Researcher: The target is an excisionase family DNA binding protein from Pseudoclavibacter: MTKAQQVEADENLTAAEAMDVLNISRRTLDRYVEDGRLEASKLPTGHRRFKRRDVAALLTPSDASPVEAQRV

The starting design is a minibinder of 88 residues: PAAREARRLVRRLRRDPGGIKESDAMELQRLILEADSSRRARERAGDLAERLYDKPYFYNKARGDARKRRRLVRAMNRIQDAILRMAQ

This is the structural model for those sequences.
Amino acid sequence: MTKAQQVEADENLTAAEAMDVLNISRRTLDRYVEDGRLEASKLPTGHRRFKRRDVAALLTPSDASPVEAQRV
Amino acid sequence: PAAREARRLVRRLRRDPGGIKESDAMELQRLILEADSSRRARERAGDLAERLYDKPYFYNKARGDARKRRRLVRAMNRIQDAILRMAQ
């Protein structure tokens, strides 16, 4: 029960990885971020990172509504 | 000059699209900023670099799907051309 196991649960995904997990286009990913449905962290370079937990939450429709605007 | 270095790097990356790393995209981003350090260039360079880096991920997963690989290569080439224009 180490930090490595906790880090895996909070692993930061790249934009490509998030798109792959959700099976969506980059345009849709960008809309999710713009609408506040998915939070993105930015590296100093401007590249985005997404928490694995946040991305996975969008895969459970009964727990996460596609029309819900959590961050608005 | 940044333009010459960017052209050299792009030429190298086009020979192996699946091998493009985030560090390669960051190097191209840095070369844009050497040519133009404005806030507008910084924001666009970051976006272009991230878009470029996305493609190798899907290219490598598309083994055996030549049509999808060709589409991804064309997308990478378009992004690289935009980067070269900004690095001039």

Where do they meet?

Modeller: The site spans the target's helical residues A15, A16, E17, M19, D20 and R26, loop residue T45, and strand residues H47, R48 and R49. Binder helix 2 faces T45, H47 and R49, while helix 3 reaches from the strand across the helical patch. All structures and binding changes here are computed from predicted interfaces, and none is measured.

Researcher: The first trial is M26E. The binder's methionine rests against target T45 and H47. What happens?

Modeller: Predicted affinity is much higher, and this becomes the parent sequence, the base for further mutations. Binder E26 touches only target T45, and binder E50 gains contact with target A15. The negative charge may suit this arginine-rich site, although E26 forms no salt bridge.

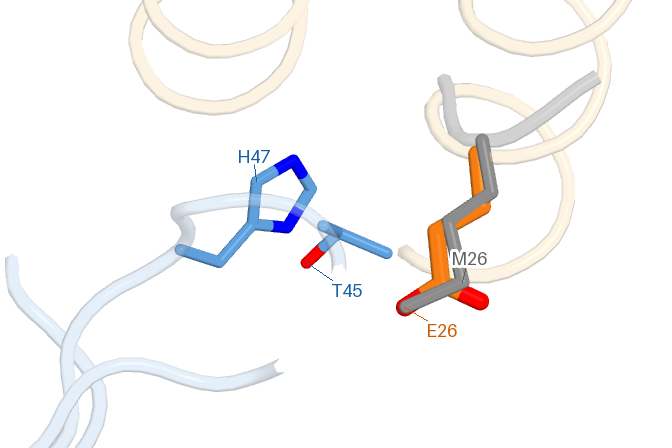
M26E beside target T45 and H47, with the old side chain gray, the new one orange and target residues blue. Dashes in these pictures mark polar contacts in a single prediction; the discussion ignores those that don't recur across predictions.

Researcher: What about E26Q, turning that glutamate against target T45 into an amide?

Modeller: It underperforms badly in silico. Glutamine still meets T45, but binder E22 loses its packing against target H47, and binder E50 leaves target A15. Since the two side chains are similar in shape, charge probably matters.

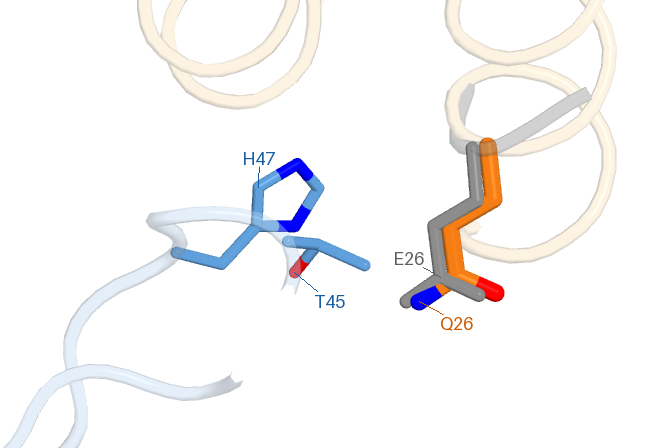
E26Q with target T45 and H47.

Researcher: Next come E26D, Q29A and E50I together. Binder E26 touches target T45, and Q29 hydrogen-bonds to target H47 and the T45 backbone. Binder E50 forms salt bridges with target R26 and R48, bonds to the R48 backbone, and contacts A15 and H47.

Modeller: The modelled interface deteriorates sharply. D26 keeps target T45 and bonds to H47, but A29 has no stable partner and I50 retains only H47. Binder D54 also loses target A16. The missing polar contacts are a likely cause, though no single mutation can be blamed.

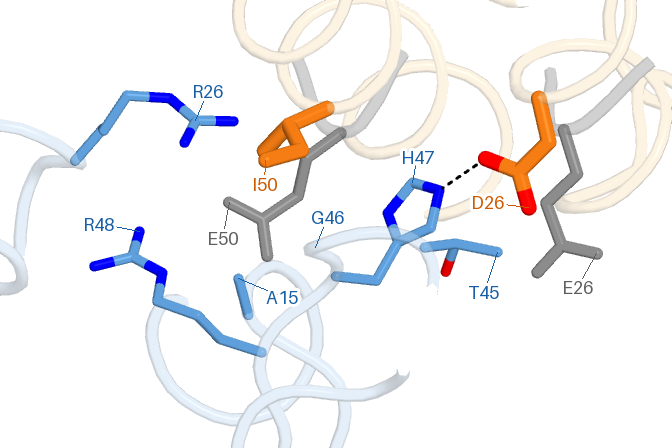
E50I and E26D with target A15, R26, T45, G46, H47 and R48.

Researcher: And D54W with F58H? Both original residues lie against target A16 and M19. D54 also pairs with target R26 and bonds to the A16 backbone, while F58 touches target D20.

Modeller: This is a far poorer predicted binder. It cannot be placed reliably on the target, so its contacts are unknown. Tryptophan may crowd a spot suited to a small acid, and histidine may weaken the hydrophobic packing.

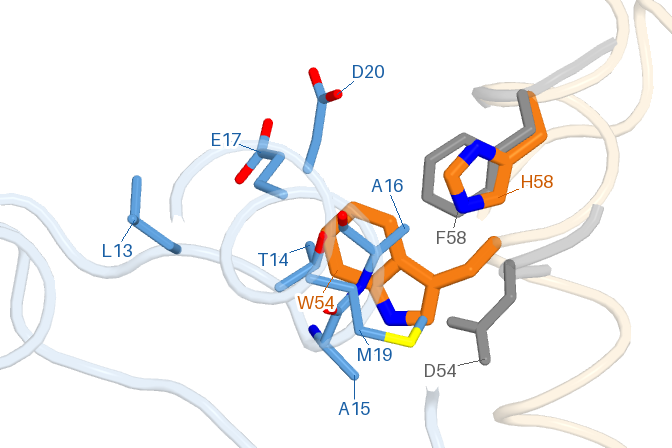
D54W and F58H laid onto the earlier design's pose, near target A15, A16, M19 and D20.

Researcher: Binder K61 makes a salt bridge with target D20. How does K61N fare?

Modeller: Predicted affinity is lower. Asparagine makes no lasting contact, presumably because it lacks both the reach and the charge to pair with D20.

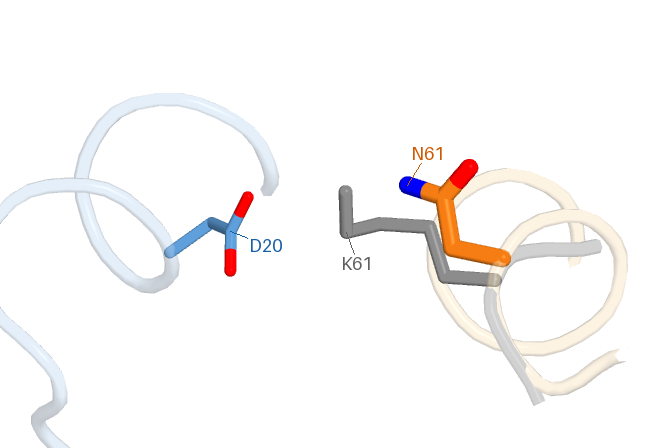
K61N with target D20.

Researcher: E26F puts an aromatic ring where the binder's glutamate meets target T45. What follows?

Modeller: It is predicted to be very harmful. Phenylalanine also touches T45, so the contacts don't explain the drop. Methionine, glutamine and phenylalanine all trail glutamate, which again suggests a preference for negative charge.

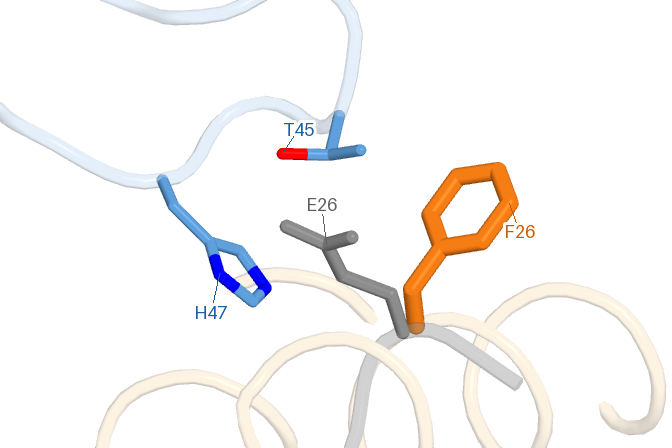
E26F with target T45 and H47.

Researcher: What of E22N? Binder E22 leans on and hydrogen-bonds to target H47, and forms a salt bridge with target R49.

Modeller: The variant underperforms by a wide margin in silico. N22 only grazes H47, and the salt bridge is gone. A long, acidic side chain seems to suit this edge of the site.

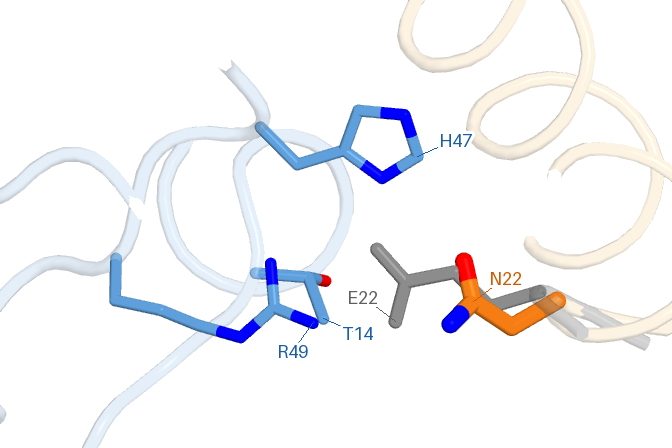
E22N with target T14, H47 and R49.

Researcher: Another trial combines E22Q, E26K and D54R. In the parent sequence, E22 pairs with target R49, E26 touches target T45, and D54 pairs with target R26.

Modeller: Predicted affinity is far lower, and no dependable bound arrangement emerges. Trading acids for an amide and bases plausibly sets up repulsion with the target's arginines, but the individual effects can't be separated here.

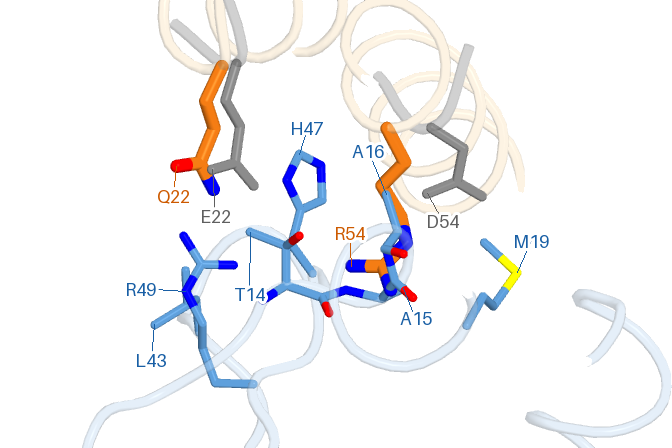
D54R and E22Q laid onto the earlier design's pose, near target A15, A16, M19, H47 and R49.

Researcher: How about G46T, A49L and E50R? Binder G46 brushes target T45 and H47, A49 sits against that histidine, and E50 bridges target R26 and R48.

Modeller: Together they make a much poorer predicted binder, whose position on the target is uncertain. Arginine at binder position 50 would face positive charges, and the other larger side chains might crowd target H47.

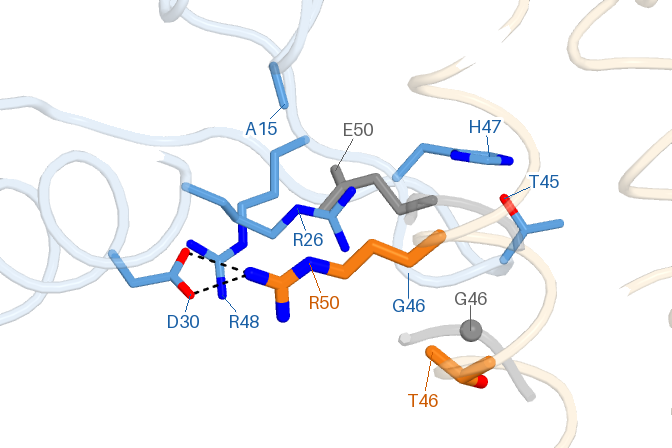
E50R and G46T with target A15, R26, T45, H47 and R48.

Researcher: And A49R alone, replacing the alanine against target H47?

Modeller: The modelled interface deteriorates. The arginine bonds to the backbone of target T45 and G46 and lies against G46 and H47, while binder E26 and Y53 gain contact with H47. However, binder E22 and Q29 lose their hydrogen bonds to the target. The new contacts apparently fail to repay those they displace.

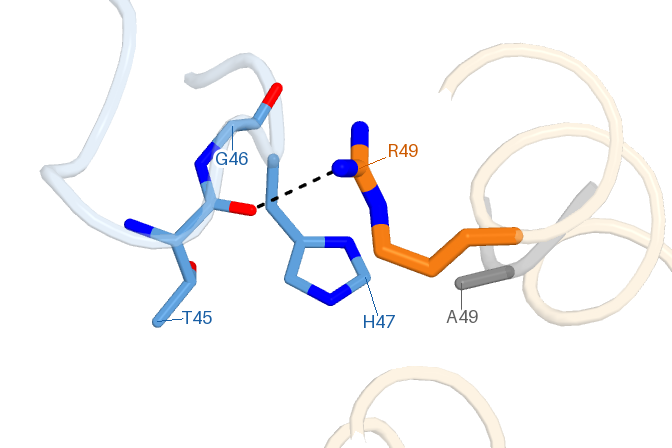
A49R with target T45, G46 and H47.

Researcher: Next are I32V and Y53L. Binder I32 has no regular contact with the target, and Y53 just skims target T14.

Modeller: The pair outperforms in silico and joins M26E in the parent sequence. V32 stays out of contact, L53 skims target H47, and binder D54 loses its bond to the target A16 backbone. These contacts don't account for the gain, and either mutation could be responsible.

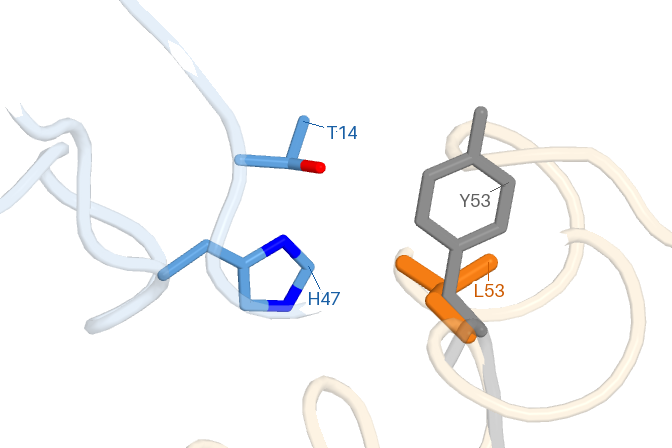
Y53L with target T14 and H47.

Researcher: What does A49S do, adding a hydroxyl where the alanine meets target H47?

Modeller: It is predicted to be harmless but no real help, so the parent sequence stays. Serine keeps the packing and adds a hydrogen bond to H47, which may only offset the cost of taking the hydroxyl out of water.

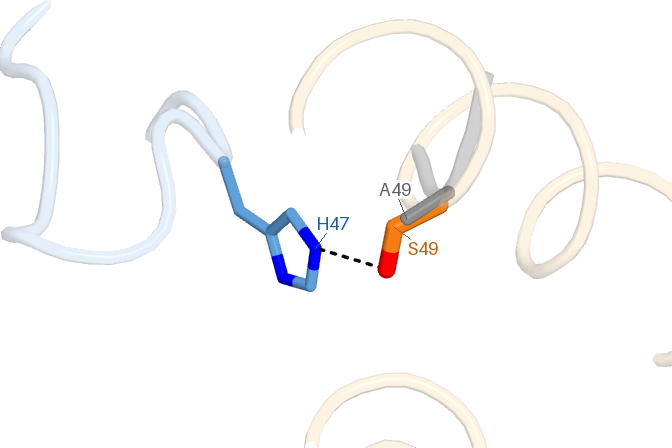
A49S with target H47.

Researcher: Now A49S comes with K21L and P56R. Binder A49 touches target H47, while K21, in a loop, and P56, in helix 3, have no consistent target partner.

Modeller: The modelled interface improves, and all three enter the parent sequence. S49 bonds to target H47, while L21 and R56 stay off the interface. Binder D54 gains target A15 and regains the A16 backbone bond. Binder E22 loses target H47, and E50 loses packing against target R26 but keeps the salt bridge. Since A49S alone changes little, the other mutations probably contribute, perhaps because removing proline steadies helix 3.

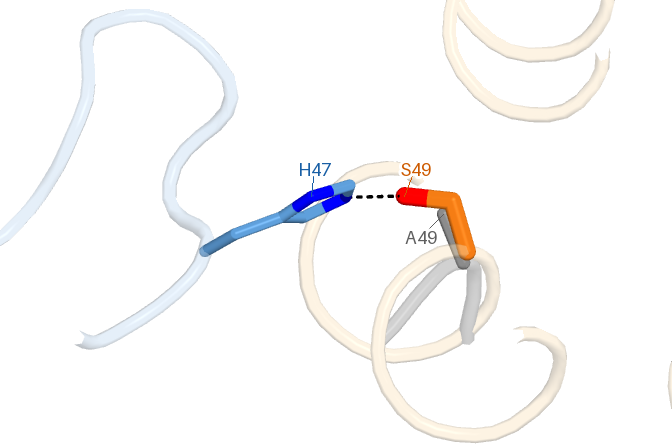
A49S in this combination, with target H47.

Researcher: What about R30A, L53Y and R56A? Neither binder arginine holds on to the target, and L53 lightly touches target H47.

Modeller: That set is predicted to be harmful. Y53 brushes target T14, and neither alanine engages. Binder E22 recovers target H47 and Q29 settles against target T45, while D54 loses target A15. The contacts give no clear cause, though both trials changing position 53 fit a preference for leucine over tyrosine.

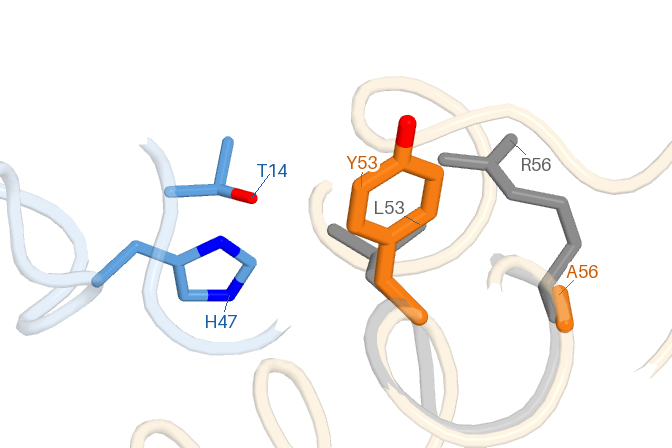
L53Y and R56A with target T14 and H47.

Researcher: And D54R by itself? The aspartate nestles against target A15, A16 and M19, bonds to the A16 backbone and pairs with target R26.

Modeller: Predicted affinity is much lower. Arginine still touches A16 and M19, but brings positive charge close to target R26 and R48. Binder D47 and E50 lose their salt bridges to R26 too, so repulsion probably disrupts the surrounding network.

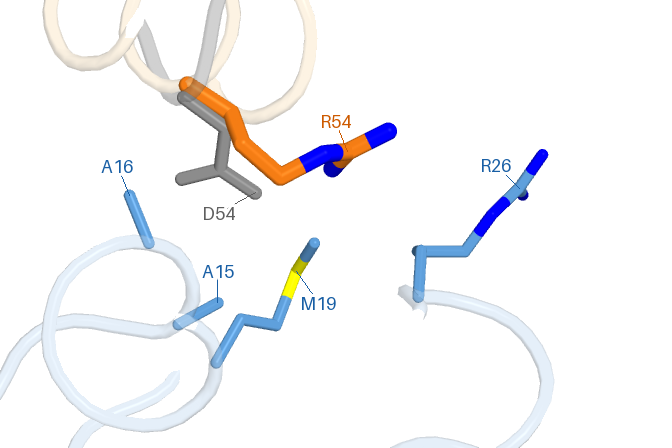
D54R with target A15, A16, M19 and R26.

Researcher: Binder Y57 covers target A16, E17 and D20 and hydrogen-bonds to D20. What happens with Y57D?

Modeller: It is a poorer predicted binder. Aspartate scarcely reaches target T14 and A16, and binder F58 and K61 lose their packing against target D20. Losing the ring and placing an acid near target E17 and D20 may both hurt.

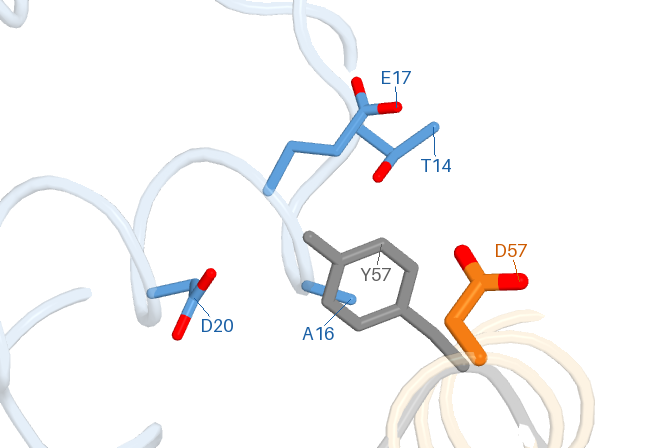
Y57D with target T14, A16, E17 and D20.

Researcher: Which design comes out best overall?

Modeller: The one carrying K21L, M26E, I32V, A49S, Y53L and P56R. It far outperforms the start in silico, with a confidently predicted interface: PAAREARRLVRRLRRDPGGILESDAEELQRLVLEADSSRRARERAGDLSERLLDKRYFYNKARGDARKRRRLVRAMNRIQDAILRMAQ

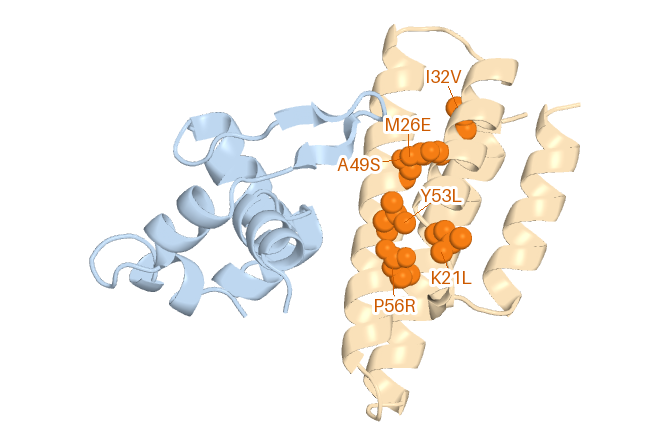
The whole final complex, with the target pale blue, the binder pale orange and side chains that differ from the start as orange spheres.

Researcher: So what does this target want from a binder?

Modeller: The predictions favor acids facing its arginines: binder E22 for target R49, binder E50 for target R26 and R48, and binder D54 for target R26. Binder D47 joins that network but is untested. Beside target T45 and H47, they favor glutamate at binder position 26 and a small residue at 49, with Q29 supplying hydrogen bonds. The evidence for Q29 and E50 comes only from contacts and combined mutations.

Around target A16, M19 and D20, the favored design uses aromatic Y57 and F58 and positive K61, although F58 is never changed alone. Binder L21, V32, L53 and R56 arrive in combinations predicted to be helpful, despite little direct contact. The predictions argue against neutral replacements for binder E22 or E26, arginine at binder positions 49 or 54, and short polar replacements for Y57 or K61.